The target was the PhiH1 repressor-like protein from Halobacteria.

Target sequence: MSTAEPIMDADDMRDADWAILEVLREGRANAPLIAEQAGYSAQYVRERLGRLKQDDIVEPLGHGMYAINPEEIPNREDGDA

Starting nanobody, numbered sequentially along the chain: QVQLVESGGGLVQAGGSLRLSCAASGSVSNFGLMGWYRQAPGKQREVVATSDSDGITYYADSVKGRFTISRDNDKNTVDLQMNNLKPEDTADYYCRARQFDSSRPVPYYWGQGTQVTVSS

Structure prediction before any mutation:
Amino acid sequence: MSTAEPIMDADDMRDADWAILEVLREGRANAPLIAEQAGYSAQYVRERLGRLKQDDIVEPLGHGMYAINPEEIPNREDGDA
Amino acid sequence: QVQLVESGGGLVQAGGSLRLSCAASGSVSNFGLMGWYRQAPGKQREVVATSDSDGITYYADSVKGRFTISRDNDKNTVDLQMNNLKPEDTADYYCRARQFDSSRPVPYYWGQGTQVTVSS
């Protein structure tokens, strides 16, 4: 997000979004790997990755790989990762 | 400290049923994602079923229609009802759960596992 567009905050994040980010904290990954580690279907993971990408929380690296953008992660009320 | 304790594993004949239960110890009340994983000898650990606090459930294709995950947030438990068991369901079954902690990231917690053996 480079401008004043609305951004997901912590209350907009679903459980799956947090699970995806925890996988990506350990390194870049594609949807099948994220799904295996997070315990969701790859299809659902791709859906959530699209939403996270829309808000620049994750960055696509090509070839289906994603990385976390830590400056954009919503902060839950009293703290973050 | 959160500890997950599985129960309900054992030896059962093919076609039978087992119910696995996973209870969290300690002062925990808000689990997000909870689920069951399994690992057969010589194979990678695989997801069996998950349930999150947003109402999303997931089942591996190999267990769909036979297994049912359920959770009780008041008791901090997650159960796996396994029906029509097959020899290929033989594995160590692990409970996994995560709670949100607004002050720091929280890793997934794993149970120590419970063995399920399905004889033909």
């Amino acid at each position: 997000m480079s401008t004043a567009e609305p951004i997901m905050d912590a209350d907009d994040m679903r459980d799956a979004d947090w699970a995806i980010l925890e996988v990506l904290r350990e390194g870049r990954a594609n949807a099948p790997l994220i799904a295996e580690q997070a315990g969701y279907s790859a299809q659902y993971v791709r859906e959530r990755l699209g939403r996270l990408k829309q808000d620049d929380i994750v960055e696509p690296l090509g070839h289906g790989m994603y990385a976390i953008n830590p400056e954009e992660i919503p902060n839950r009320e009293d703290g973050d990762a | 400290q959160v500890q997950l304790v599985e129960s309900g594993g054992g030896l059962v004949q093919a076609g039978g049923s087992l119910r696995l239960s996973c209870a969290a110890s300690g002062s925990v009340s808000n689990f997000g994602l909870m689920g069951w994983y399994r690992q057969a000898p010589g194979k990678q650990r695989e997801v069996v079923a998950t349930s999150d606090s947003d109402g999303i459930t997931y089942y591996a294709d190999s267990v769909k229609g036979r297994f049912t995950i359920s959770r009780d947030n008041d008791k901090n438990t997650v159960d796996l009802q396994m029906n029509n068991l097959k020899p290929e369901d033989t594995a160590d079954y692990y409970c996994r759960a995560r709670q949100f902690d607004s002050s720091r990231p929280v890793p997934y917690y794993w149970g120590q596992g419970t063995q399920v053996t399905v004889s033909s």

All structures and effects on binding were computed estimates, and none was measured.

## Mutant 1: D52G+F100W+P105S

In the starting binder, D52 packed against target D15 and Y40 and hydrogen-bonded to Y40. F100 lay against target D15 and W18, and P105 grazed E22 and R25. The predicted consequence of replacing all three was impaired binding. The mutant could not be placed reliably on the target, so the cause remained uncertain, although glycine could not have supplied the D52 side chain's contacts.

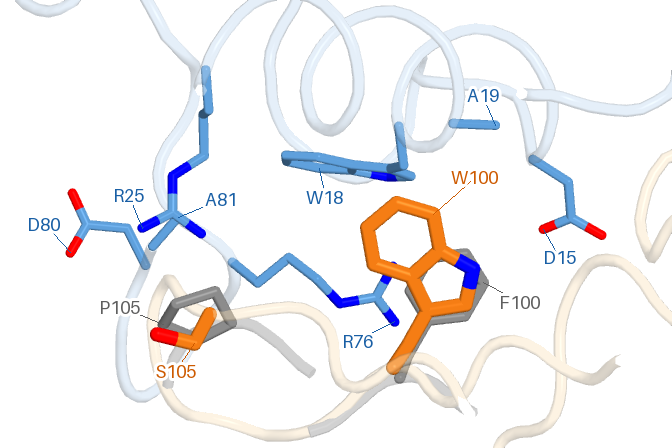
F100W and P105S, overlaid on the earlier pose near target D15, W18 and R25, with old side chains gray, new ones orange and target residues blue. In every panel, a dashed line is a polar contact in that particular model; the text follows the consensus of the predictions, so the two can differ.

## Mutant 2: Q99L+S103Y

In CDR3, Q99 had no stable contact and S103 only brushed target G79. The substitutions appeared to boost predicted binding, and the mutant became the template for further changes. Neither new residue engaged the target steadily, leaving the gain unexplained.

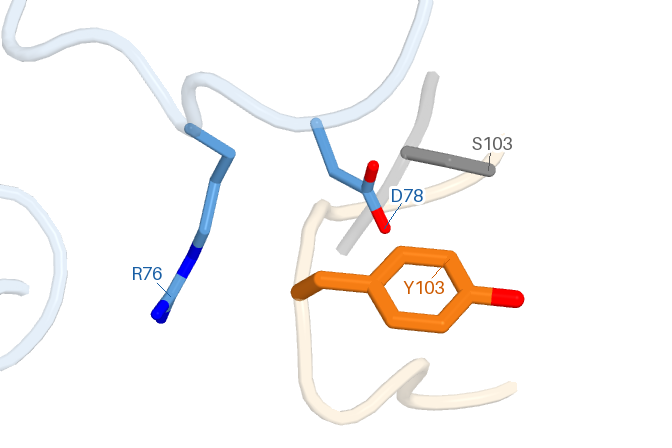
S103Y near target R76 and D78, with the previous binder overlaid on the new pose.

## Mutant 3: L33Q

L33, in CDR1, packed against target Y40. With glutamine there, the binder was predicted to outbind the template, and the substitution was retained. Q33 kept the packing and added hydrogen bonds to Y40 and the backbone of target A38 and G39. Binder Y37 and R96 also gained backbone hydrogen bonds to target Q37 and A38, respectively, while binder R98 lost its salt bridge to E22. The amide probably satisfied polar groups that leucine could only cover.

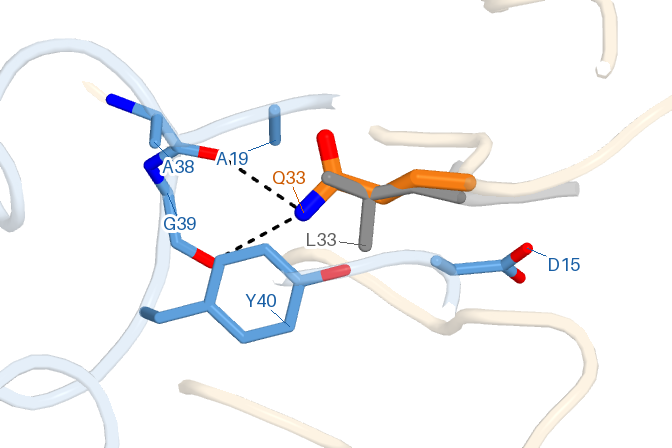
L33Q beside target A38, G39 and Y40.

## Mutant 4: G32K+Q33A

G32 scarcely reached target D15, whereas Q33 bonded to target A38, G39 and Y40. Introduced into the template, these substitutions greatly loosened modelled binding. K32 formed no salt bridge with D15, and A33 lacked any stable contact. Loss of the glutamine's hydrogen bonds was the likeliest cause, although the lysine may have contributed.

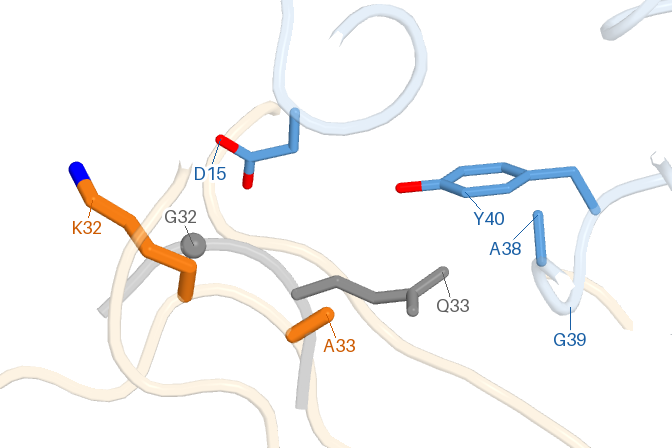
G32K and Q33A near target D15, A38, G39 and Y40.

## Mutant 5: S102G

S102, in CDR3, lightly touched target W18. The prediction for its replacement was essentially no change, and the template stood. G102 merely grazed target N75, suggesting that this position contributed little.

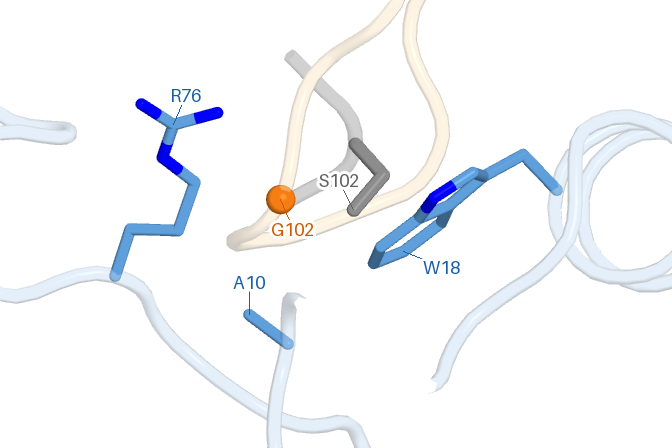
S102G near target W18 and R76, with the previous binder overlaid on the new pose.

## Mutant 6: D52H+S53Y+P107N

In CDR2, D52 contacted target D15 and Y40, and S53 hydrogen-bonded to D15. P107, in CDR3, brushed target E22. Changing all three brought a severe predicted impairment, and no dependable pose emerged. Two rings may have been too bulky for sites held by short polar residues, but no substitution was isolated.

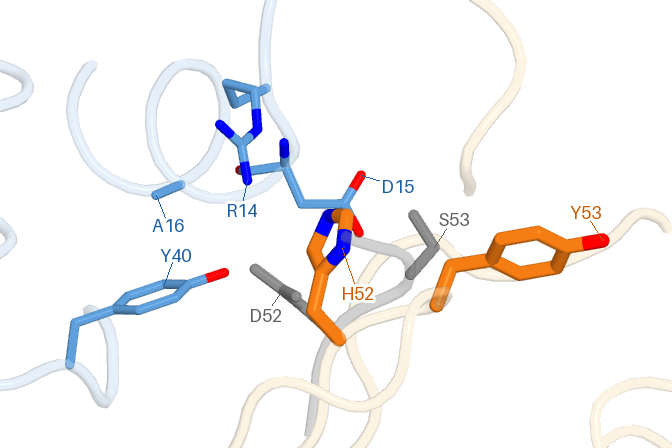
D52H and S53Y, overlaid on the earlier pose near target R14, D15 and Y40.

## Mutant 7: D54F+R98K+S102N

D54 packed against target R14 and hydrogen-bonded to the D15 backbone. R98 now formed a salt bridge with target D15 and rested on W18, which S102 grazed. The substitutions appeared to compromise predicted binding. F54 packed on R14 and D15 without the hydrogen bond, K98 paired with target E22 instead, and N102 met target R76. Added packing apparently did not compensate for the polar bonds lost at D15.

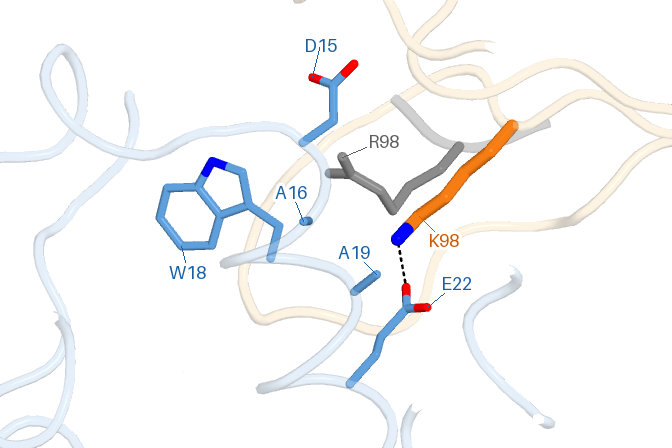
R98K near target D15, W18 and E22.

## Mutant 8: P105R

P105 made glancing contact with target E22 and R25. With arginine in its place, the binder was expected to track the template closely, and the change was not kept. R105 packed against both residues, but its positive charge lay near that of R25, and several contacts elsewhere disappeared. These effects may have cancelled.

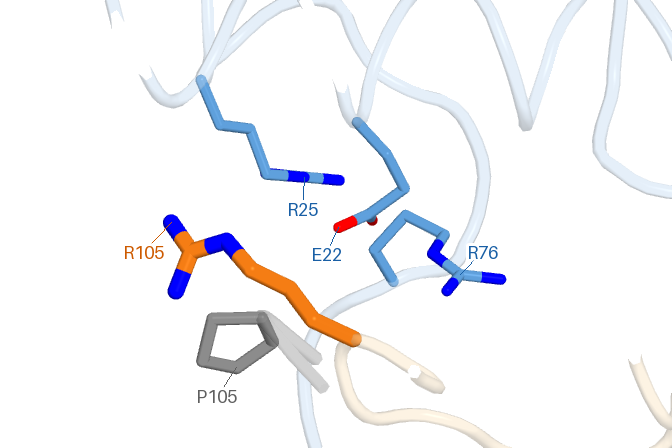
P105R beside target E22 and R25.

## Mutant 9: D54A+R96K

D54 contacted target R14 and the D15 backbone, while R96, at the base of CDR3, hydrogen-bonded to the backbone of target Q37 and A38. The two substitutions loosened modelled binding. The pose shifted, and both new residues made only faint contact. Lysine preserved the charge but probably could not reproduce arginine's spread of hydrogen-bond donors, although the loss of D54 could equally have been responsible.

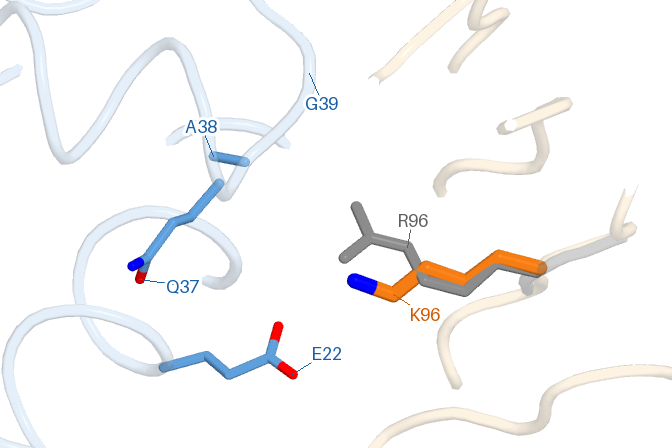
R96K near target E22, Q37 and A38.

## Mutant 10: G32A+I56V+R104G

G32 grazed target D15, I56 packed on target Y40 and Y44, and R104 formed a salt bridge with target D80. The computed verdict was no appreciable change, so the template remained. A32 packed against D15, V56 retained both tyrosine contacts, and G104 only brushed W18. The salt bridge, near the target's presumably mobile end, seemed dispensable unless another change masked its loss.

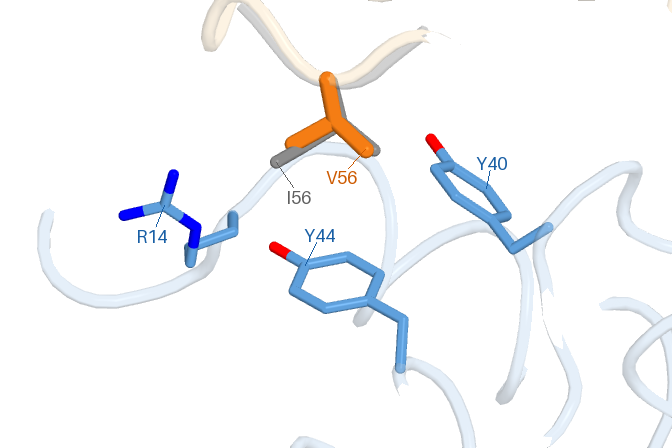
I56V beside target Y40 and Y44.

## Mutant 11: Y58F+Y103G+P107V

Y58, in CDR2, lay against target G39, Y40 and S41. Y103 by now packed on target N75 and R76, and P107 skimmed E22. The predicted result of changing them was enhanced binding, and all three substitutions were carried forward. F58 still covered Y40 and S41, whereas G103 and V107 made little or no contact. Elsewhere, binder R98 gained a hydrogen bond to Y40, and F100 gained packing on target W18 and R76, suggesting a favorable resettling of CDR3.

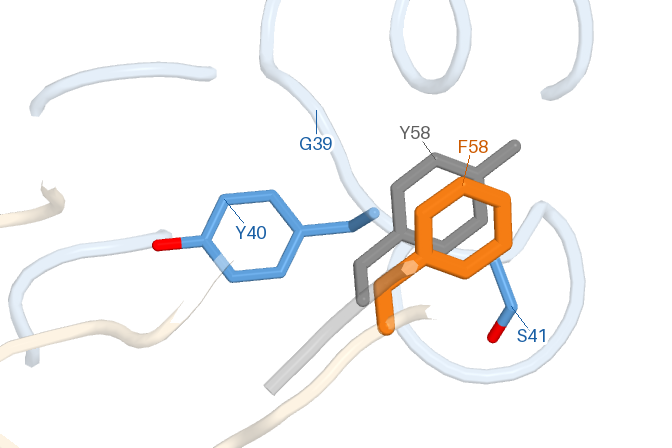
Y58F beside target G39, Y40 and S41.

## Mutant 12: F58Y

F58 packed on target Y40 and S41. Restoring tyrosine appeared neutral in the model, and phenylalanine stayed. Y58 made the same contacts, implying that the ring did the packing and the hydroxyl mattered little.

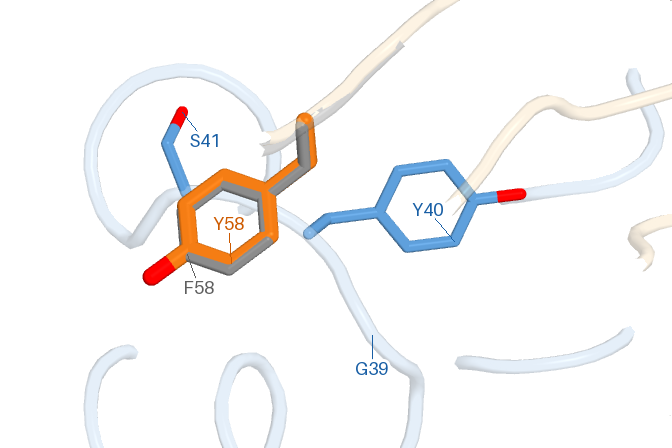
F58Y beside target Y40 and S41.

## Mutant 13: G103Y

G103 barely reached target E77. With tyrosine restored, the binder was predicted to match the template closely, and glycine was kept. Y103 packed on E77, while binder R98 lost contact with target A19. The two neutral reversions left P107V, or the combination, as the plausible source of the gain in mutant 11.

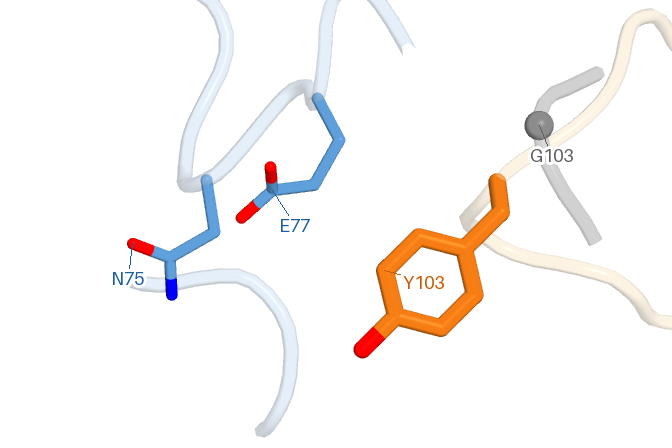
G103Y near target N75 and E77.

## Mutant 14: D101S+R104G+P105R

In this template, D101 and R104 had no persistent contacts, and P105 packed on target R25. Together, the substitutions tightened modelled binding, and the mutant became the template. S101 and G104 touched the target only lightly. R105 still lay against the like-charged R25 but formed a salt bridge with target E22, which also gained a hydrogen bond from the backbone of binder V106. Since P105R alone had been neutral in an earlier template, the surrounding loop changes may have positioned the arginine for this pairing.

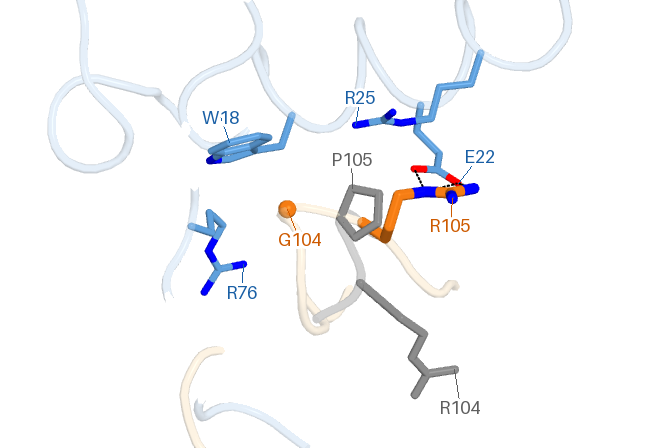
R104G and P105R near target W18, E22 and R25.

## Mutant 15: T50L+S53R

In CDR2, T50 packed on target G39 and hydrogen-bonded to its backbone, while S53 bonded to target D15 through both backbone and side chain. The prediction for this pair was a loss of binding. L50 kept only the packing, and R53 hardly touched D15 despite its complementary charge. Small hydroxyl-bearing residues probably fitted these closely apposed sites better.

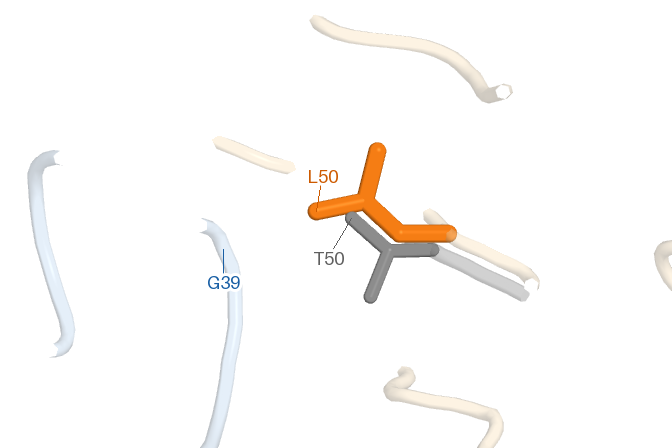
T50L beside target G39.

## Mutant 16: F100M

F100 packed against target D15 and W18. Changing it to methionine had no net effect on predicted binding, and the template was retained. M100 lay against target W18 and R76, suggesting that a flexible hydrophobic side chain could stand in for the ring.

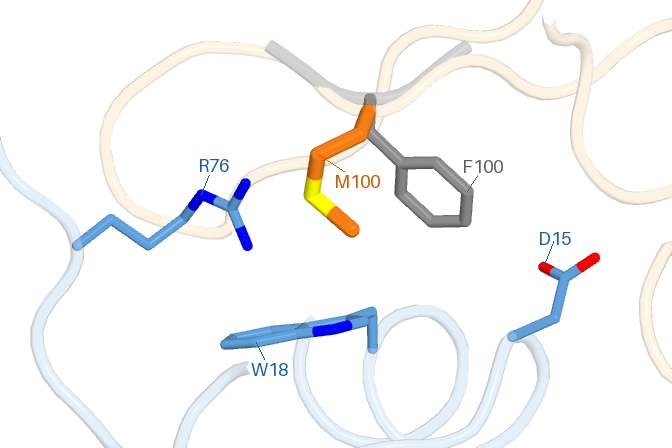
F100M near target D15, W18 and R76.

## The final design

The best design was mutant 14, which carried L33Q+Y58F+Q99L+D101S+S103G+R104G+P105R+P107V relative to the start. It was predicted to bind far better than the starting nanobody, with a confidently modelled interface.

Final sequence: QVQLVESGGGLVQAGGSLRLSCAASGSVSNFGQMGWYRQAPGKQREVVATSDSDGITFYADSVKGRFTISRDNDKNTVDLQMNNLKPEDTADYYCRARLFSSGGRVVYYWGQGTQVTVSS

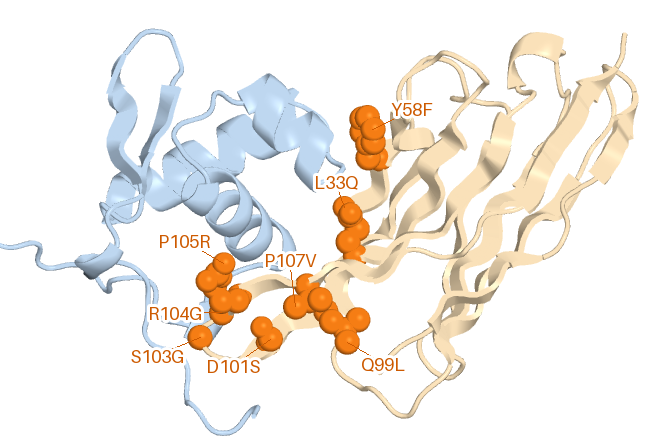
The final complex, with the target pale blue, the binder pale orange and side chains differing from the start as orange spheres.

The predictions favored a hydrogen-bonding network around target D15 and the stretch from Q37 to Y40. On the binder, this meant glutamine at 33, the only substitution shown to help alone, and short polar residues at T50, D52, S53 and D54. R96 bonded to the target's Q37 and A38 backbone, and R98 bridged D15, A38 and Y40. Support for these other positions came from contacts and combined substitutions.

Packing sites were more permissive. Isoleucine or valine at binder position 56 and either aromatic residue tested at 58 suited target Y40, while phenylalanine or methionine at 100 suited W18. Binder positions 102 to 104 tolerated glycine, and arginine at 105 paired with target E22 in the remodelled loop. The predictions argued against stripping hydrogen-bonding groups from the central network, placing bulky residues at 52 to 54, or assuming that lysine could replace arginine at 96 or 98.